Scientist: The target is the DNA phosphorothioation-dependent restriction protein DptG from Sphingomonas, or possibly one domain of it.

Target sequence: MAAPSRLSPSDWATIVTLYERGEKNLRDLAEQFGVSKQAIQQGLHARGITKGSRLAEVTTEVEDVARAERERQVQQATETRDNYAKWTDAIAKMVMSKVINAGKNNGSVATANADVLTLKNAMAVIQKARVESWDILQIEDLLGEGASLPDLNVGEYSESELDAIREGNEASYLEGLEDEDEEGSDDSLDD

Starting minibinder, 64 residues: SLKKLKLNIYISDLGSVILEVYLDSKGEPIRYVKSPKTDDEKKRKANIEAAKNIGEIFRLAQLR

Modelled complex:
């Protein structure tokens, strides 16, 4: 039900259409939209809908307002998307810091797992909130689809294979990964 | 300009883990993290669990 004391521009577009088609009289429109018959008549008169009205002018005004409302929705969606990107990036950076510290002095990644589990729980909460925010704000409809989840490359290897990877881990190991990057990556290597 | 983070995780049946993190696909690695191999089943499981948790966080961080 529309707000009792004010009608939206889209409400008025509906009123004009119904009135000019002869589908509803002033009484019917007043009842349907919860305003007085006089308010409907004055609103139609202010919009030039009295006798032989010019529907195109009213339709253009309604379309301009609707466009402005959609632009505001797009901006809110953009800000929400950017905020979640910042928050998830912050968690990833914190995880990287914990992992790097755990690897110092030939340490094990296992020593970071308590902190990583805490950050994983935080990421899970953020992901659930993100999904709900995308639905509520219709972000996919307004901004288009986002990036798909990338593949996580988890390989199982013998210890001799891992030793070879460790020995080539400086610059040359990247040559072995280029096939996956070129097939699964976009061409965003250019800047 | 900064591109997607890419993460490769290599795990052995003896619990060795190599994590490689890149800022872009041009292969400029920032850091390698290597866990030592171990015969201790408890340590091996802990390394594997940590690596999988780390990988999932980075995978989810790519949702934008």
């Amino acid at each position: 039900m529309a707000a009792p004391s004010r009608l939206s521009p889209s409400d008025w577009a509906t009123i004009v259409t119904l009135y000019e088609r002869g589908e509803k009289n002033l009484r019917d429109l007043a009842e349907q939209f919860g305003v007085s018959k006089q308010a409907i008549q004055q609103g139609l008169h202010a919009r030039g809908i009295t006798k032989g009205s010019r529907l195109a002018e009213v339709t253009t005004e309604v379309e301009d307002v609707a466009r402005a409302e959609r632009e505001r929705q797009v901006q809110q969606a953009t800000e929400t998307r950017d905020n979640y990107a910042k928050w998830t990036d912050a968690i990833a950076k914190m995880v990287m810091s914990k992992v790097i510290n755990a690897g110092k002095n030939n340490g094990s990644v296992a020593t970071a797992n308590a902190d990583v589990l805490t950050l994983k729980n935080a990421m899970a909460v953020i992901q659930k909130a993100r999904v709900e925010s995308w639905d509520i704000l219709q972000i996919e409809d307004l901004l288009g689809e986002g990036a798909s989840l990338p593949d996580l490359n988890v390989g199982e290897y013998s210890e001799s294979e891992l030793d070879a990877i460790r020995e080539g881990n400086e610059a040359s190991y990247l040559e072995g990964l280029e096939d996956e990057d070129e097939e699964g990556s976009d061409d965003s290597l250019d800047d | 300009s900064l591109k997607k983070l890419k993460l490769n995780i290599y795990i052995s049946d003896l619990g060795s883990v190599i994590l490689e993190v890149y800022l872009d696909s041009k292969g400029e690695p920032i850091r390698y993290v290597k866990s030592p191999k171990t015969d201790d089943e408890k340590k091996r499981k802990a390394n594997i669990e940590a690596a999988k948790n780390i990988g999932e966080i980075f995978r989810l961080a790519q949702l934008r």

How does the binder sit?

Colleague: Its first strand pairs with the target's strand around Asn153 to Gly155, its sheet meets target Leu162 and Ile165, and its helix lies against the target helices bearing Val95 and Lys120. All structures and binding effects here are computed predictions, not laboratory measurements. Residues numbered above 64 are always the target's.

Scientist: The first candidate has Lys34 to Tyr and Lys37 to Pro. In strand three, Lys34 grazes target Gly107 and Arg166, while loop residue Lys37 rests on Glu159. Is the effect positive, negative or null?

Colleague: Positive, by prediction, so this becomes the baseline. Tyr34 packs against Arg166, Pro37 still meets Glu159, and the pose shifts, adding a backbone hydrogen bond from binder Leu7 to Asp151. A ring may suit arginine better than another positive charge does, though neither substitution is isolated.

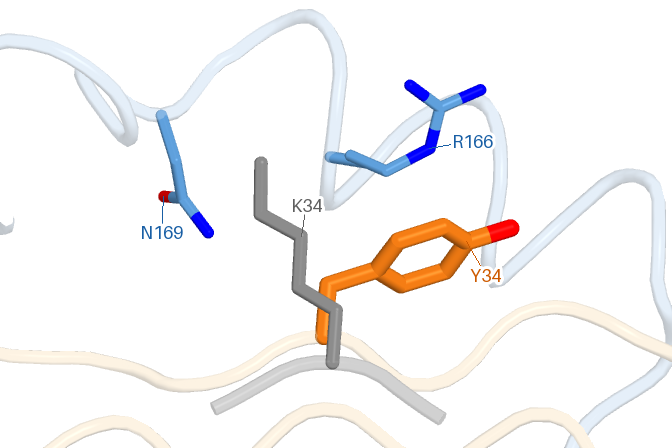
Lys34 to Tyr near Arg166 and Asn169, with the old side chain gray, the new one orange and target residues blue. Each close-up shows one of several predicted models, with close polar atoms joined by dashes; the text counts only contacts that most of the models share.

Scientist: Do Ile11 to Tyr, Arg31 to Leu and Tyr32 to Glu make it stick better? Ile11 pairs its backbone with target Gly155 and Tyr157, Arg31 has no steady partner, and Tyr32 touches Glu170.

Colleague: No, predicted binding stays roughly level, and the baseline stands. The pose is different: Tyr11 meets Gly103, Glu32 brushes Asn153, and Leu31 pairs with Asp151 and Asn153. Strand three may simply be standing in for strand one.

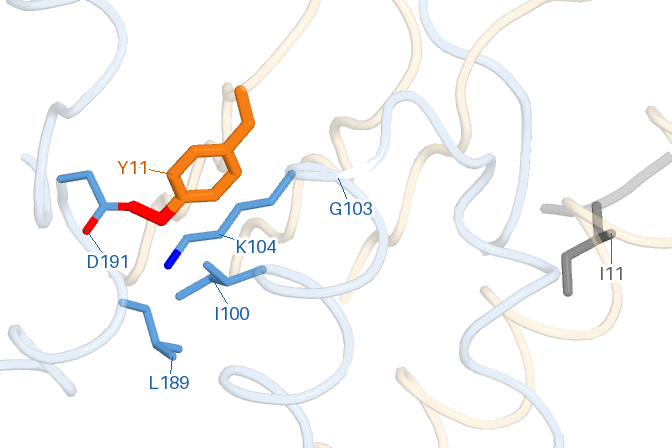
An overlay of Ile11 to Tyr near target Ile100, Gly103 and Lys104.

Scientist: Estimate the effect of Arg31 to Tyr with Arg59 to Gln. Arg31 lacks a steady contact, and Arg59, on the helix, skims target Leu152.

Colleague: They likely maintain binding, leaving the baseline in place. Tyr31 reaches Ile100 and Gln59 settles against Leu152, but these contacts seem to add little.

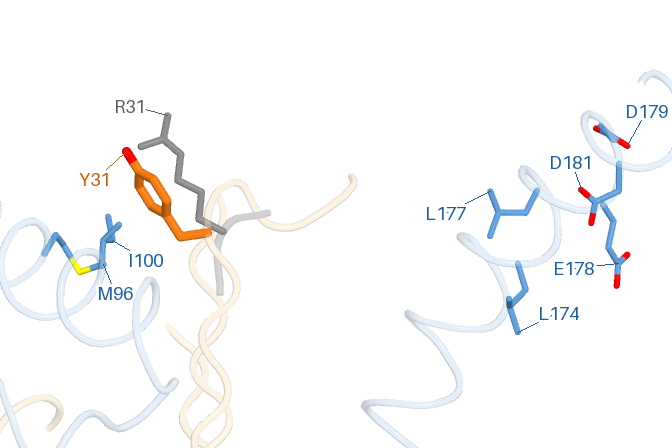
Arg31 to Tyr near target Met96 and Ile100.

Scientist: Are Ser16 to Val, Leu60 to Val and Arg64 to Glu worth pursuing? Ser16, in strand two, hydrogen-bonds to target Glu159. Leu60 lies against Met123, Ala124 and Gln127, and terminal Arg64 grazes Val131, Glu140 and Gly146.

Colleague: No, predicted binding is far worse, with no reliable placement. Valine lacks serine's hydroxyl, and it is shorter than leucine and less suited to a helix. Those losses or the charge reversal could be responsible.

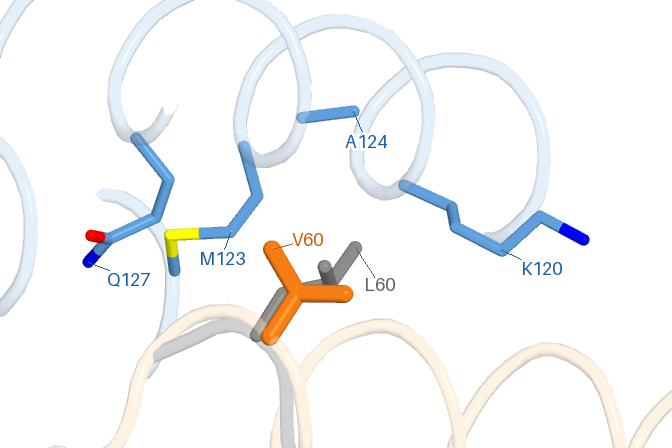
An overlay of Leu60 to Val near target Met123, Ala124 and Gln127.

Scientist: Could Arg31 to Thr alone, replacing that unpartnered arginine, weaken the interaction?

Colleague: Unlikely; it should stay similar, so the baseline holds. Thr31 touches target Met96 and Ile100. With leucine, tyrosine and threonine all appearing in level candidates, this position looks permissive.

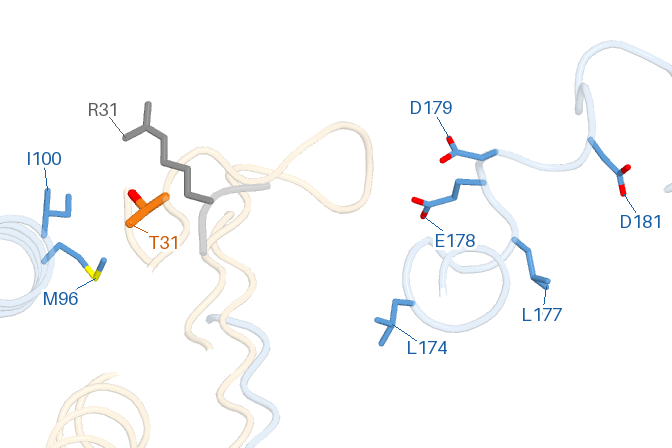
Arg31 to Thr near target Met96 and Ile100.

Scientist: Rate Leu7 to Trp, Glu49 to Tyr and Leu63 to Met. Leu7 pairs with target Asp151 and Asn153 and packs on Leu152. Helix residue Glu49 brushes Asn113, and Leu63, in the tail, touches Arg130.

Colleague: Strongly negative, most likely, and no dependable pose emerges. Tryptophan may be too bulky where the strands meet, but the other substitutions could share the blame.

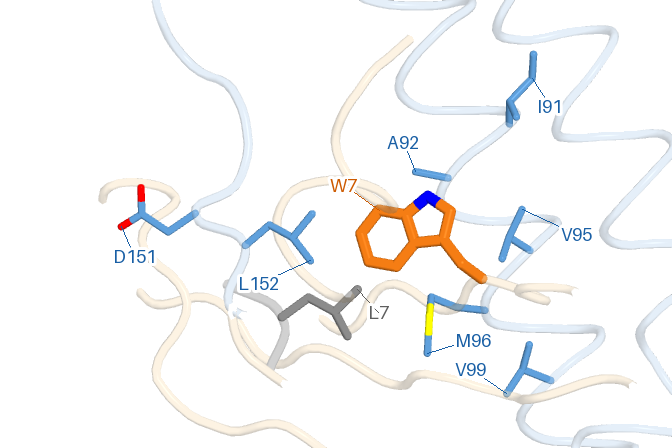
An overlay of Leu7 to Trp near target Val95, Met96 and Leu152.

Scientist: Does Ile30 to Val help? This strand-three residue has no lasting target contact.

Colleague: No, modelled binding is about the same, and the baseline is unchanged. Valine makes no steady contact either, so losing one methyl group probably matters little.

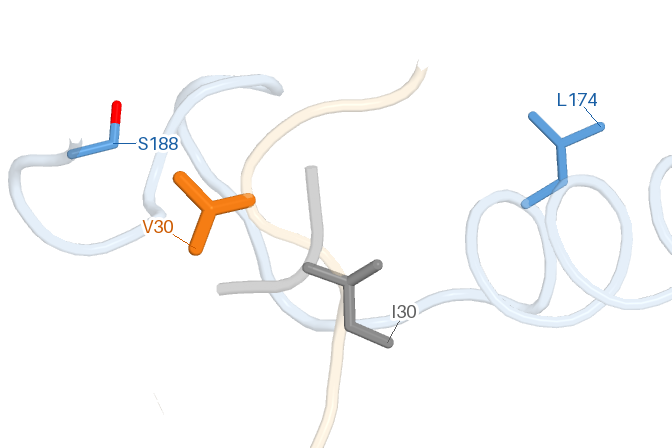
Ile30 to Val near target Leu174 and Ser188.

Scientist: What is your estimate for Phe58 to Val? The ring extends from the helix onto target Ala92, Met96 and Leu152.

Colleague: It likely impairs binding. Val58 only just reaches Met96 and Leu152, and binder Leu7 loses its backbone bond to Asp151. The ring apparently fills a hydrophobic space between the target's helix and strand that valine cannot span.

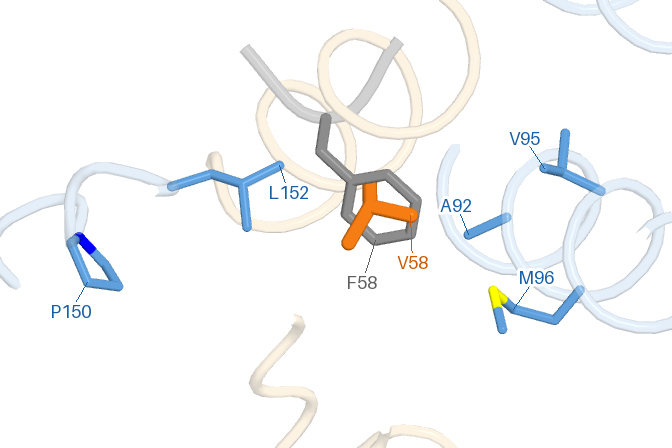
Phe58 to Val near target Ala92, Met96 and Leu152.

Scientist: Is a candidate with Ile11 to Tyr, Leu14 to Lys and Ile54 to Ala worth pursuing? Ile11 pairs with target Gly155 and Tyr157, loop residue Leu14 touches Glu159, and Ile54 packs from the helix onto Val95, Val99 and Val116.

Colleague: Yes, it is predicted to bind better and becomes the baseline. Tyr11 keeps the backbone bonds and adds packing on Gly155 and Glu156. Lys14 lies against Glu159, where positive charge plausibly helps. Ala54 scarcely reaches the valines, so the gain may come despite it. No substitution can be credited alone.

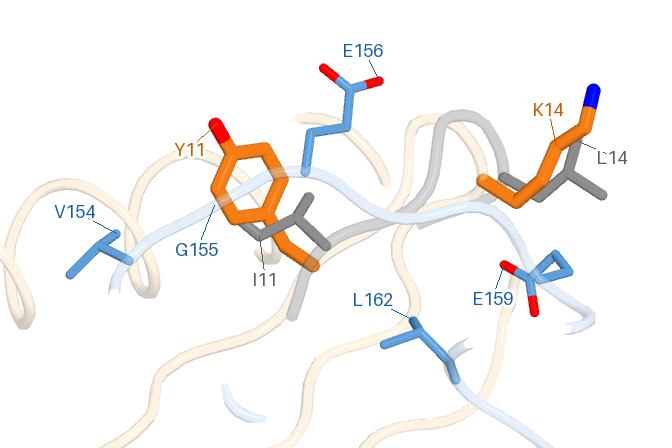
Ile11 to Tyr and Leu14 to Lys near target Gly155, Glu156 and Glu159.

Scientist: Could Ile9 to Asp, Ser12 to Asn and Lys43 to Leu weaken it? Ile9 pairs with target Asn153 and Gly155 and touches Val154, Ser12 hydrogen-bonds to Glu159, and Lys43 on the helix skims Ser108 and Ala110.

Colleague: Yes, they likely weaken it. The binder docks differently, Asp9 and Asn12 have no steady partners, and Leu43 remains marginal. Aspartate favors neither strands nor hydrophobic neighbors, which may undo the pairing.

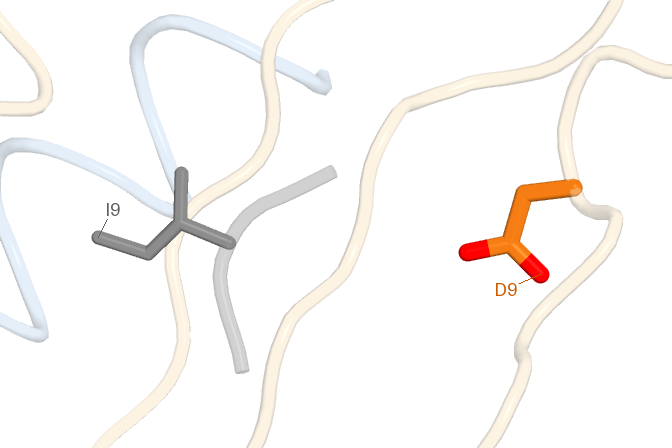
An overlay of Ile9 to Asp, with no target residue close enough to draw.

Scientist: Rate Pro37 to Lys, which restores the original loop residue. The proline rests on target Glu159.

Colleague: Positive, most likely, and it is carried into the baseline. Lys37 also rests on Glu159, and a few contacts elsewhere disappear, so the contacts don't explain the gain. Charge attraction or a freer loop might. It also hints that Tyr34 drove the earlier improvement.

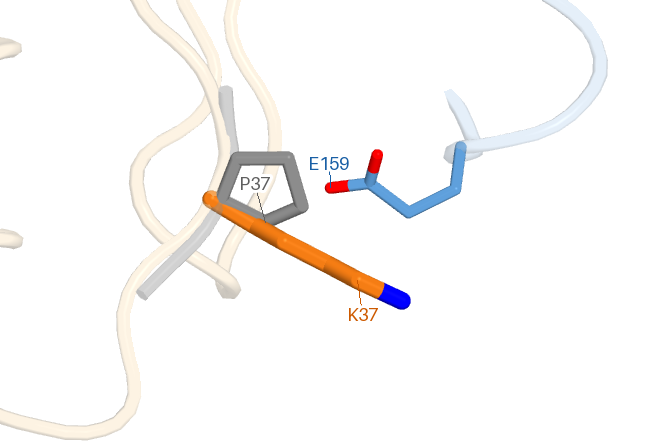
Pro37 to Lys beside target Glu159.

Scientist: Do Leu5 to Met, Tyr34 to Asn and Asn47 to Leu tighten binding? Leu5, in strand one, grazes target Pro150 and Asp151, and Tyr34 covers Arg166. From the helix, Asn47 touches Val109 and hydrogen-bonds to Ser108 and the Ala110 backbone.

Colleague: No, the prediction is much worse, without a trustworthy pose. Leucine's side chain cannot make those hydrogen bonds, and asparagine has no ring to lay against arginine. Either loss might matter.

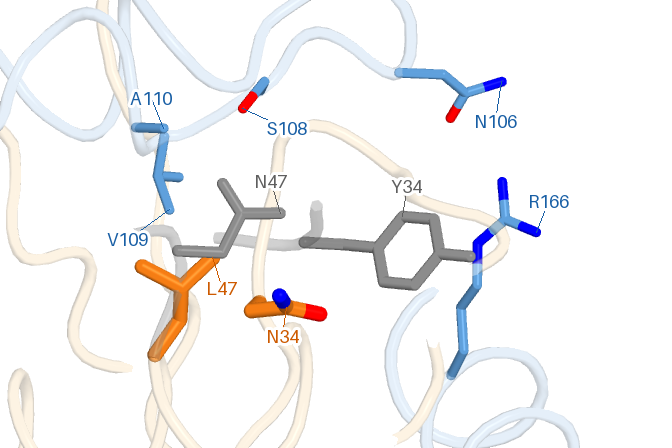
An overlay of Asn47 to Leu and Tyr34 to Asn near target Ser108, Ala110 and Arg166.

Scientist: Estimate Tyr32 to Phe with Ala61 to Thr. Tyr32 now lies against target Arg166 and Asn169, and Ala61, late in the helix, against Thr88.

Colleague: They likely impair binding. Phe32 has no steady contact, while Thr61 still meets Thr88. The hydroxyl may help hold the ring by those polar residues, or branched threonine may strain the helix.

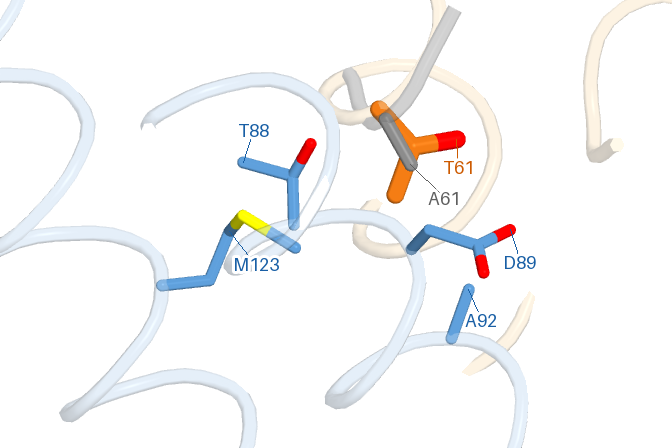
Ala61 to Thr near target Thr88, Asp89 and Ala92.

Scientist: Are Leu7 to Arg and Ile9 to Lys worth pursuing? Both old residues pair with the target's strand, together packing on Pro150, Leu152 and Val154.

Colleague: No, binding is expected to be far worse. In a different pose, both new residues form salt bridges with Glu170, and Lys9 touches Tyr173. Charges probably fit the hydrophobic strand junction poorly, and the salt bridges do not appear to compensate.

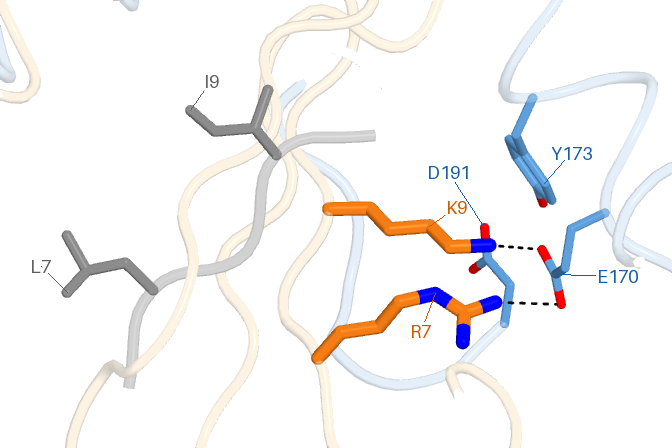
An overlay of Ile9 to Lys and Leu7 to Arg near target Glu170 and Tyr173.

Scientist: Could Arg64 to Trp weaken the interaction? Arg64's backbone hydrogen-bonds to target Arg130.

Colleague: Yes, it likely does. Trp64 packs on Ala85 instead, and binder Leu60 loses its backbone bond to Gln127. The large ring may pull the tail away from its polar partners.

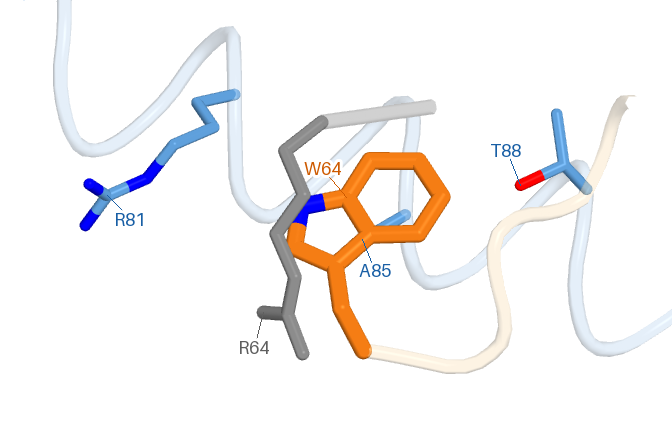
An overlay of Arg64 to Trp near target Arg81, Ala85 and Thr88.

Scientist: Which design is best overall?

Colleague: The baseline with Lys37 restored, which keeps Ile11 to Tyr, Leu14 to Lys, Lys34 to Tyr and Ile54 to Ala. It is predicted to bind far better than the start, with a confidently modelled interface.

Final sequence: SLKKLKLNIYYSDKGSVILEVYLDSKGEPIRYVYSPKTDDEKKRKANIEAAKNAGEIFRLAQLR

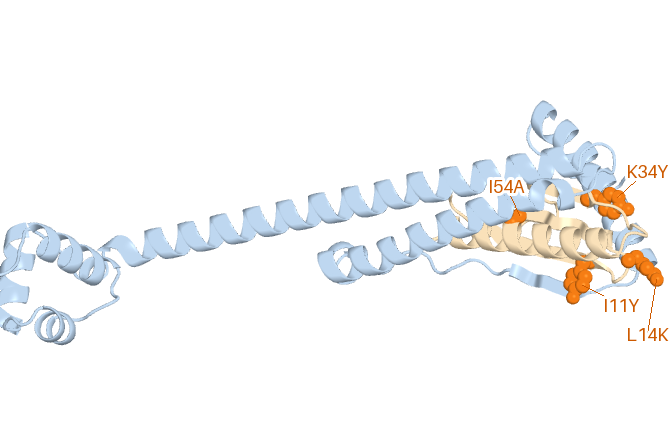
The final complex, with the target pale blue, the binder pale orange and side chains that differ from the start as orange spheres.

Scientist: So what does this target want from a binder?

Colleague: The predictions favor a strand paired with target Asp151 to Tyr157, carrying hydrophobic Leu7 and Ile9, plus Tyr11. Around target Glu159, they favor serine hydroxyls at binder positions 12 and 16 and lysines at 14 and 37. Tyr32 and Tyr34 suit Arg166. On the helix, they favor Asn47 for hydrogen bonding, a large hydrophobic Phe58, Leu60 against Met123 and a small Ala61. Binder positions 30 and 31 look tolerant.

They argue against charges at 7 and 9, shrinking 58, proline at 37 and tryptophan at 64, and possibly at 7. The evidence is clearest at 37, 58 and 64, where single substitutions changed the prediction; the other preferences are inferred from grouped changes.